Side-chain recognition between a minibinder and an extensin-like domain protein

The target was an extensin-like C-terminal domain-containing protein from Verrucomicrobiota.

Target sequence: MGIFRQVKRFVPFLRVITVAVGCGLGFSSCTLTPPTFYLRNPTPKAAQWLKNCNRISWLPRQVSGRYDGASALDNLNHAAAGYAVKRSSYGNAPGGYVGLDHRMLWAICDLASRGYTFRVVALAGGSHARNSRHYAGLAFDVDTINGQRVSYGNRYWRGFLKRCRELGATETFGPGDHGHSTHIHVGWPK

Starting binder sequence: NIKEKLKKALKIIDKAIDLYLKLKEKGLLSKEEKKKFKEGLKKFLEKIEKFFAENKDEAKNLEGDSLEGMGAEESLGFRRESIEEMLEEDDD

Structure prediction before any mutation:
């Protein structure tokens, strides 16, 4: 009950000044097309390319705040070293290890090569639905695109998801989908 | 009941975040109004987080209602990240 009164108090303060966020620096090193070998033998080489890409940032913890060795950054590092990546063990997360899917990693490379800057906040880690493609290494989440938080008003996430679908993704959720008001989810078929 | 209240509160904060961003983009918020709006979002989120912590066992089932099936902790985490980044923005 008190929560609703708090929200209603926000409405009277309706004037806007644009805040500049300095997110443009350091992007040029990722303009190269990924090498063809990522299309054939993708996992360690794609992850190694992504580690060196300055267009993409990788959350070093779970969005929930946990440091459980299964963050997006942890998973990237595991894959770049040639290992299966760790999953979380809380909520619905099954624990253990899984390989990251090459189609997913290639798509992340492609998006960066097309000029997007973005933050990946989940790969195989975190708690999701019991049958989530995240646990199979088939999905990634993004909460920031081109220096702007993902939200209904962010103009970049629809084109981002469209490109993911062109690259074979069959789960493309974002603002307007239940539970996705502040991030996007991209998943490949099992 | 507790899951329904949490889901409703998350929908409300999502709409408030969207409203803030739309008004900011349109130049309709003063520097002081941006600051007040963002601080109000933070306070509201903190109340939601407290409510979840006090009702943790019942709130765990929130995961079953999402299309992605996002856990309650991840749901709160996404909103916290969004609001904290807004608070770090320089106001004009």
């Amino acid at each position: 009950m008190g929560i609703f009164r708090q929200v209603k108090r926000f409405v009277p303060f309706l004037r806007v000044i644009t805040v500049a966020v300095g997110c443009g620096l350091g992007f040029s090193s990722c303009t190269l097309t990924p090498p063809t070998f990522y299309l054939r033998n993708p996992t360690p080489k794609a992850a190694q390319w992504l580690k060196n890409c300055n267009r993409i940032s990788w959350l070093p913890r779970q969005v929930s705040g946990r440091y459980d060795g299964a963050s997006a950054l942890d998973n990237l590092n595991h894959a770049a070293a040639g290992y299966a990546v760790k999953r979380s063990s809380y909520g619905n997360a099954p624990g253990g290890y899984v390989g990251l899917d090459h189609r997913m990693l290639w798509a992340i490379c492609d998006l960066a090569s097309r000029g997007y800057t973005f933050r990946v906040v989940a790969l195989a880690g975190g708690s999701h639905a019991r049958n989530s493609r995240h646990y199979a290494g088939l999905a990634f989440d993004v909460d920031t695109i081109n220096g702007q938080r993902v939200s209904y008003g962010n103009r970049y996430w629809r084109g981002f998801l469209k490109r993911c679908r062109e690259l074979g993704a069959t789960e493309t959720f974002g603002p307007g989908d239940h539970g996705h008001s502040t991030h996007i989810h991209v998943g490949w078929p099992k | 009941n507790i899951k329904e209240k949490l889901k409703k509160a998350l929908k409300i904060i999502d709409k408030a975040i969207d409203l803030y961003l739309k008004l900011k983009e349109k130049g309709l918020l003063s520097k002081e109004e941006k600051k007040k709006f963002k601080e109000g979002l933070k306070k509201f989120l903190e109340k939601i987080e407290k409510f979840f912590a006090e009702n943790k066992d019942e709130a765990k089932n929130l995961e079953g209602d999402s299309l992605e099936g996002m856990g309650a902790e991840e749901s709160l985490g996404f909103r916290r990240e969004s609001i904290e980044e807004m608070l770090e923005e320089d106001d004009d």

All structures and effects on binding described here were computed by a predictive model, not measured in a laboratory.

Trial 1 changed E to H at binder position 85, in helix 3, where glutamate had formed a salt bridge with target R149. Predicted affinity held steady, and the starting design remained the parent, the best design so far. Histidine still lay against R149 in a shifted pose, suggesting that this salt bridge was dispensable.

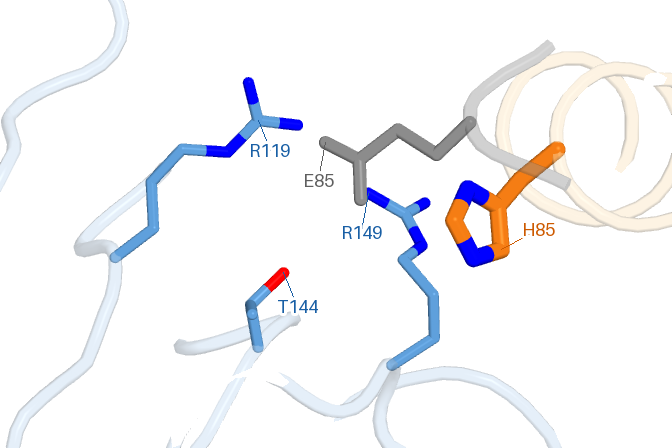
E to H at position 85 near target R119, T144 and R149, with the old side chain gray, the new one orange and target residues blue. Each close-up shows one of several predicted models, with close polar atoms joined by dashes; the text counts only contacts that most of the models share.

Trial 2 combined L to W at position 21, in helix 1, with F to M at position 78, in helix 3. Leucine had grazed target S151, while phenylalanine had rested against target V63, V121, D143 and H183. Predicted affinity rose sharply, and this design became the parent. Tryptophan spread across target S151, Y152 and G153; methionine kept V63 and H183 and made a backbone hydrogen bond to target R149. The pose shifted, and binder D14 gained hydrogen bonds to the target backbone. A broader ring and a more flexible side chain may both have improved the fit, but their contributions were not separated.

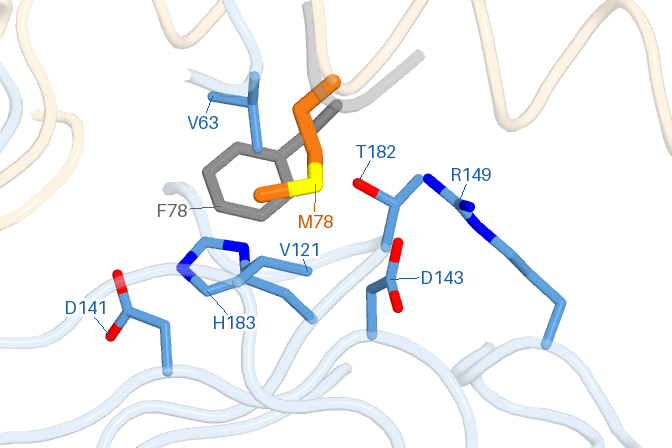
F to M at position 78, with target V63, V121, D143, R149 and H183.

Trial 3 changed E to D at position 73 and E to F at position 74, both in helix 3. Binder E73 had paired with target R66, and E74 had hydrogen-bonded to target Y90 and the backbone of S127. The substitutions were predicted to diminish binding greatly. The binder could no longer be placed reliably, so the loss of those polar contacts was only a plausible explanation.

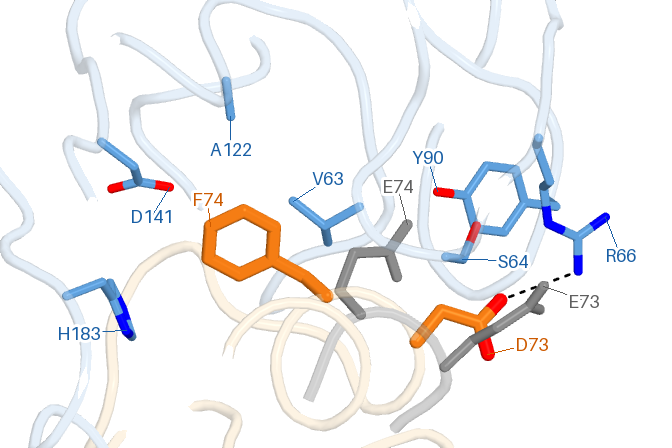
E to D at position 73 and E to F at position 74, with target V63, S64, R66 and Y90.

Trial 4 altered a binder loop, with L to Q at position 62 and S to H at position 66. Leucine had brushed target N92, and serine had lacked a consistent partner. Predicted affinity fell steeply. Glutamine made no lasting contact, while histidine met target A129. The pose moved and binder D14 lost its hydrogen bonds to the target backbone, which may have outweighed the new contact.

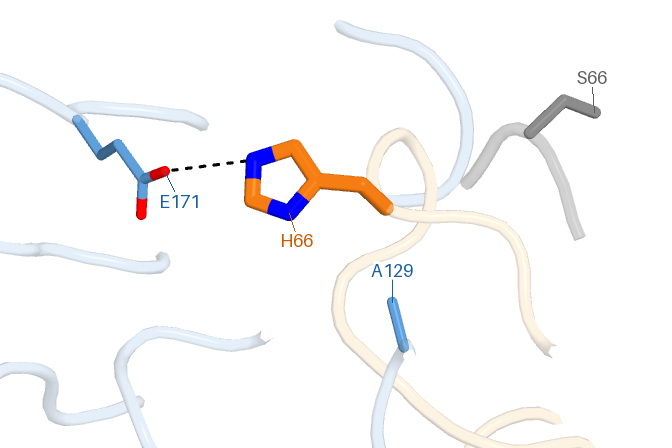
S to H at position 66 near target A129 and E171, with the old binder superimposed on the new pose.

Trial 5 changed K to Y at position 11, in helix 1, where lysine had only skimmed target H178. The substitution was predicted to boost binding and was carried forward. Tyrosine settled against H178, and the backbone of binder D65 gained a hydrogen bond to the same residue. The aromatic ring probably offered histidine a better packing surface than a mobile lysine had.

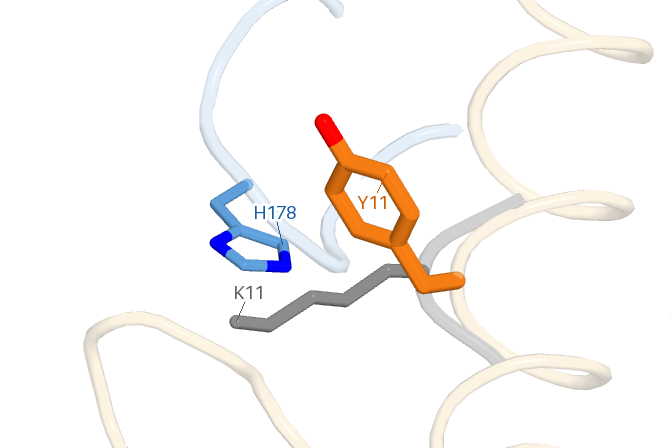
K to Y at position 11, beside target H178.

Trial 6 changed E to I at position 73, whose glutamate had a hydrogen bond to target S64 and a salt bridge with target R66. A large fall in predicted affinity followed. Isoleucine scarcely reached S64, and binder E74 lost its bond to the backbone of target S127. This polar patch apparently needed partners that a hydrocarbon side chain could not supply.

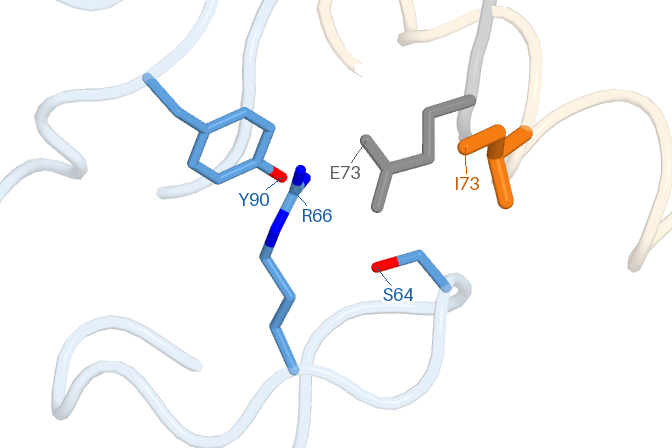
E to I at position 73, with target S64, R66 and Y90.

Trial 7 changed D to N at position 18, where aspartate had touched target S181 and hydrogen-bonded to the backbone of target G176. Predicted binding was essentially unchanged, and the parent was retained. Asparagine kept the S181 contact without the hydrogen bond, so neither that bond nor the charge seemed essential.

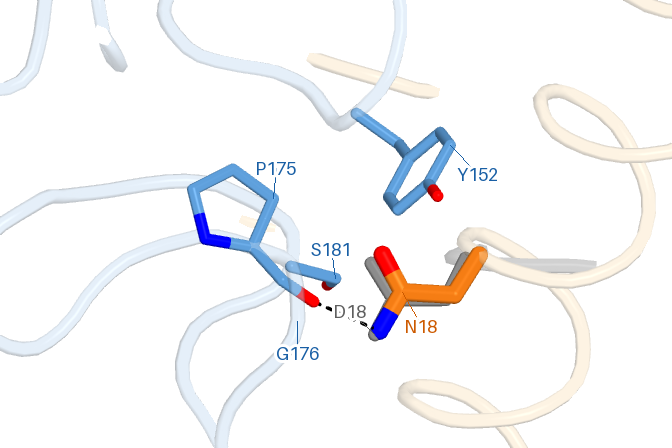
D to N at position 18, with target Y152, P175, G176 and S181.

Trial 8 changed K to W at position 22, in helix 1, where lysine had lain against target Y152. Predicted affinity fell markedly. Tryptophan also contacted Y152, so the contacts did not explain the loss, although its bulk may have been hard to accommodate.

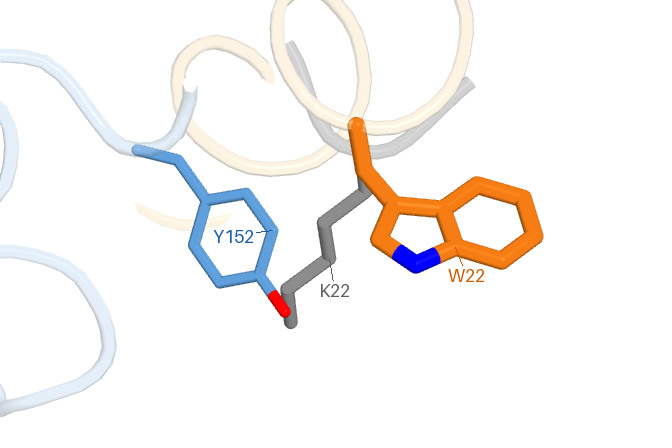
K to W at position 22, beside target Y152.

Trial 9 replaced the same neighbor of target Y152, changing K to Y at position 22. This too was predicted to diminish binding greatly. The Y152 contact survived, but the binder loop traded contacts with target A129 and H178 for a hydrogen bond to target S132. Together, these trials suggested that large, rigid rings fitted position 22 poorly.

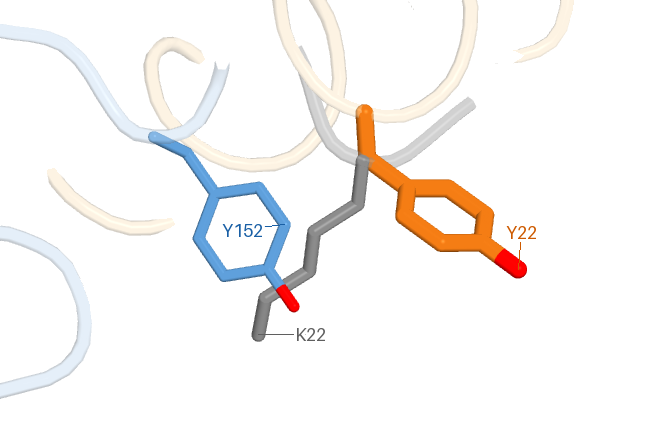
K to Y at position 22, beside target Y152.

Trial 10 paired Y to E at position 11 with K to E at position 15. Tyrosine had leaned on target H178, and lysine had lightly touched target G176. Predicted affinity fell. Binder E11 still reached H178, but E15 had no stable partner and D65 lost its backbone hydrogen bond. Removing the ring or adding negative charge near target D177 could have been responsible.

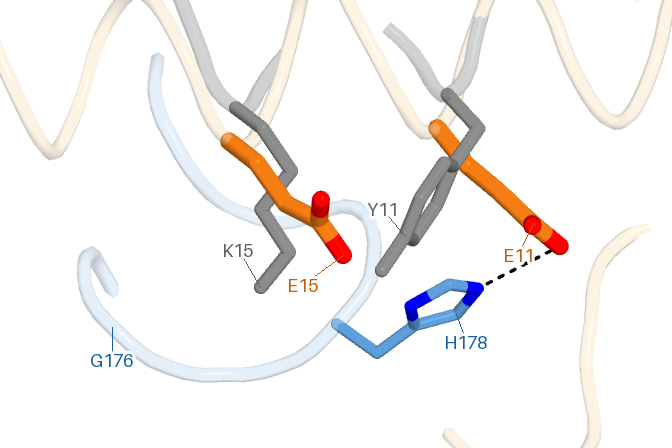
Y to E at position 11 and K to E at position 15, with target G176 and H178.

Trial 11 changed D to H at position 14, in helix 1. Aspartate had hydrogen-bonded to the backbones of target G179 and S181 and to the S181 side chain. Predicted affinity fell far below the parent's. Histidine kept these bonds except that to the S181 backbone. A compact carboxylate, well suited to accepting hydrogen bonds from backbone amides, probably matched this target loop better.

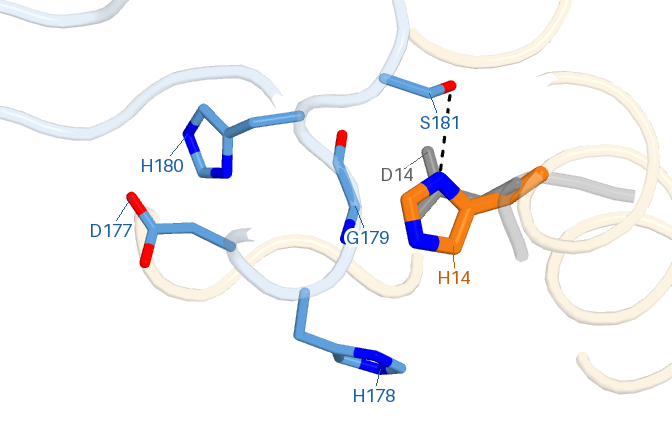
D to H at position 14, with the target loop from D177 to S181.

Trial 12 combined D to H at position 14 with E to D at position 81. Binder D14 had gripped that same loop, while E81 had formed salt bridges with target R61, R119 and R149, close to the like-charged target D143. The pair was predicted to diminish binding, though less severely than histidine alone. In a shifted pose, histidine made the bonds that aspartate had made, and the shorter D81 kept only R149. The restored backbone bond may have softened the loss.

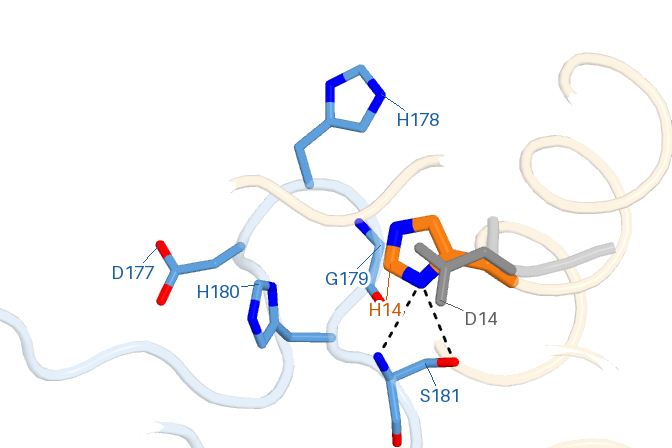
D to H at position 14 in the double substitution, with target D177 to S181.

Trial 13 changed D to T at position 14, again replacing the partner of target G179 and S181. The fall in predicted affinity was large. Threonine made only glancing contact with target H178 and G179, and binder I17 left S181. The branched, neutral side chain apparently could not reproduce aspartate's hydrogen bonds, and new contacts elsewhere did not compensate.

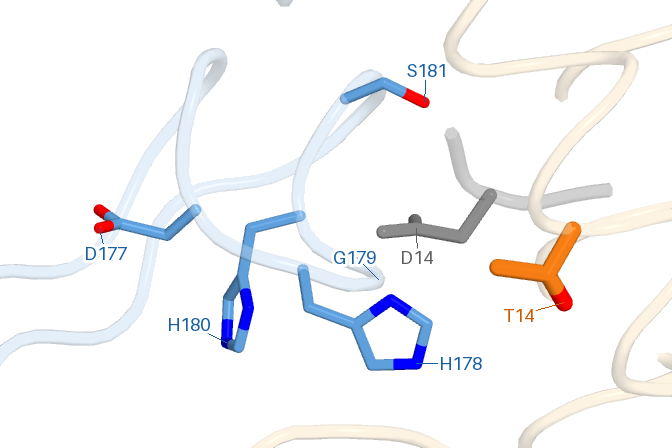
D to T at position 14, with target D177 to S181.

Trial 14 changed D to G at position 18 and W to L at position 21. Aspartate had engaged target G176 and S181, and tryptophan had covered target S151 and Y152. Predicted affinity fell sharply. Glycine hardly touched S181, leucine kept only S151, and binder I17 lost its packing. Reduced contact surface and glycine's tendency to loosen helices were both possible causes.

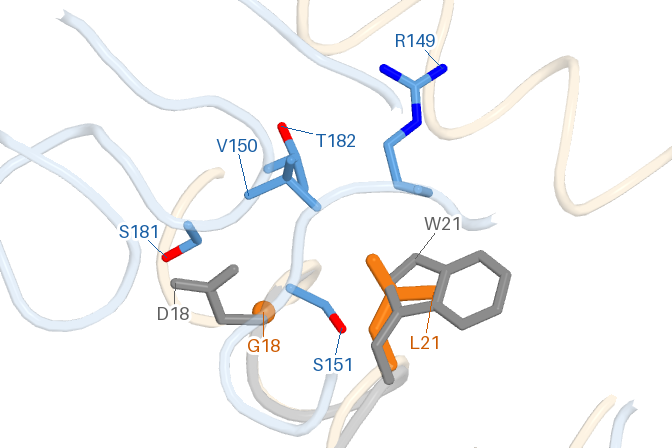
D to G at position 18 and W to L at position 21 near target S151, S181 and T182, with the old binder superimposed on the new pose.

Trial 15 joined D to N at position 14 with S to N at position 82. Aspartate had bonded to target G179 and S181, and serine had contacted target R149 and T182. The combination was predicted to diminish binding substantially. Binder N82 gained a hydrogen bond to T182, but N14 merely grazed the loop. Since asparagine resembles aspartate in size, charge may have mattered at position 14, although position 82 could also have contributed.

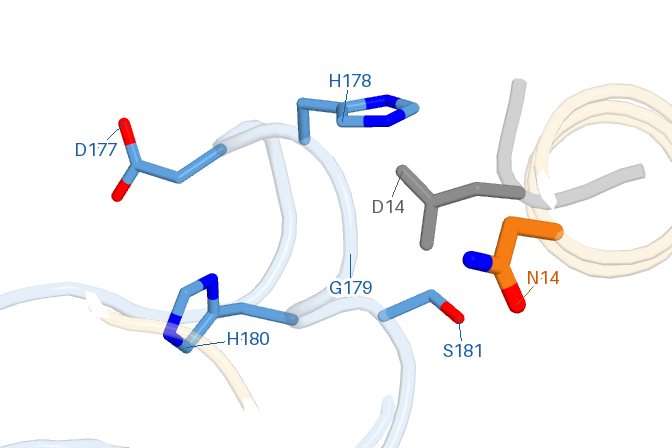
D to N at position 14, with target D177 to S181.

Trial 16 changed R to Y at position 79, in helix 3, where arginine had hydrogen-bonded to the backbone of target G179. Predicted affinity rose, making this variant the parent. Tyrosine rested on target T182, binder D14 gained a bond to the backbone of target H180, and binder E63 met target R130. Ring packing and fuller engagement of the target loop seemed to outweigh the lost bond.

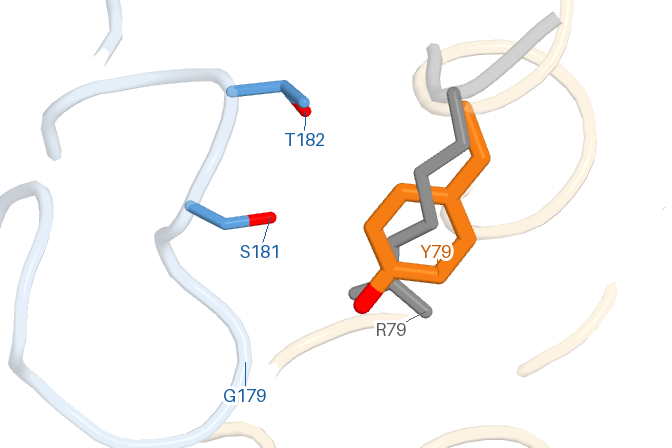
R to Y at position 79, with target G179, S181 and T182.

Trial 17 changed K to I at position 22, where lysine still adjoined target Y152. Predicted affinity stayed about level, and the substitution was not kept. Isoleucine preserved the contact, and binder D18 also reached Y152. The position therefore appeared to tolerate loss of charge, accepting an aliphatic chain more readily than an aromatic ring.

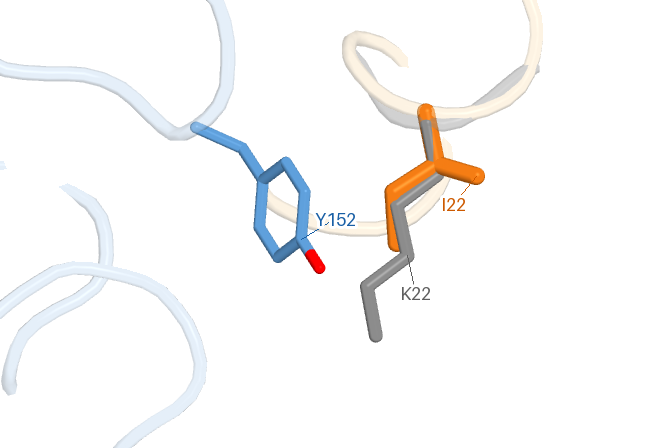
K to I at position 22, beside target Y152.

Trial 18 changed E to H at position 74. Glutamate had nestled among target V63, Y90, G126 and S127, hydrogen-bonding to Y90 and the S127 backbone. The substitution was predicted to diminish binding. Histidine touched target V63 and H128 but made neither bond, suggesting that the site favored glutamate's reach and carboxylate oxygens.

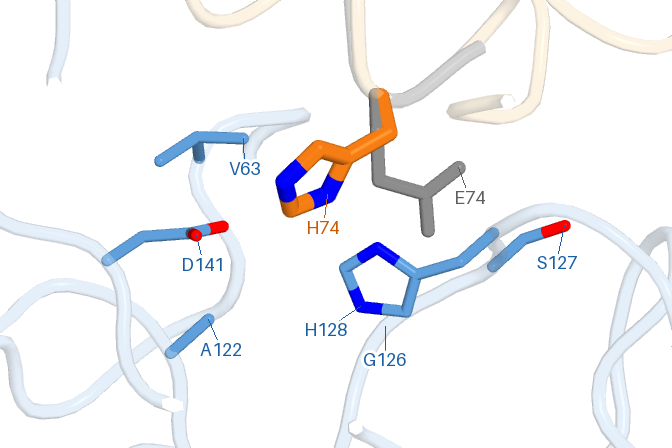
E to H at position 74 near target V63, G126, S127 and H128, with the old binder superimposed on the new pose.

The best design overall came from trial 16, with predicted binding far stronger than that of the start. It carried K to Y at position 11, L to W at position 21, F to M at position 78 and R to Y at position 79.

Final binder sequence: NIKEKLKKALYIIDKAIDLYWKLKEKGLLSKEEKKKFKEGLKKFLEKIEKFFAENKDEAKNLEGDSLEGMGAEESLGMYRESIEEMLEEDDD

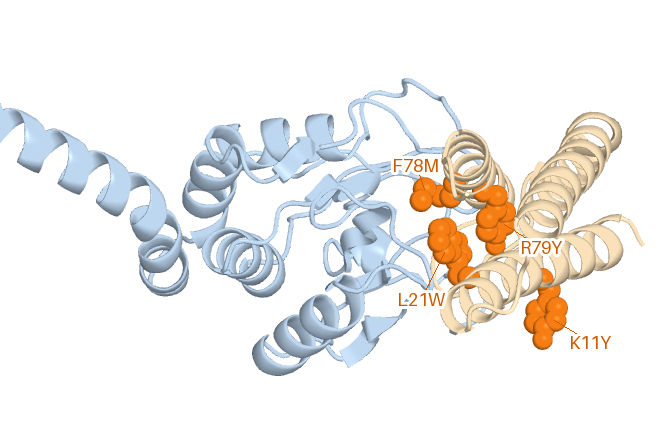
The whole final complex, with the target pale blue, the binder pale orange and side chains that differ from the start as orange spheres.

In binder helix 1, the predictions favored aspartate at position 14 to hydrogen-bond with the target loop from G179 to S181, and tyrosine at position 11 to pack against target H178. Tryptophan at position 21, over target S151 and Y152, was favored jointly with methionine at position 78, against target V63 and H183. In helix 3, they favored tyrosine at position 79 against target T182, and glutamates at positions 73 and 74, facing target R66 and target Y90 and S127 respectively. Glutamate at position 81 reached a cluster of target arginines, although its own contribution remained uncertain.

Charge appeared dispensable at binder positions 18, 22 and 85, which tolerated asparagine, isoleucine and histidine respectively. The predictions argued against large aromatic rings at position 22, against replacing the carboxylates at positions 14, 73 and 74, and against trimming positions 18 and 21 together. Added contacts were not enough in themselves: the favored designs gained packing while keeping those carboxylates engaged with the target.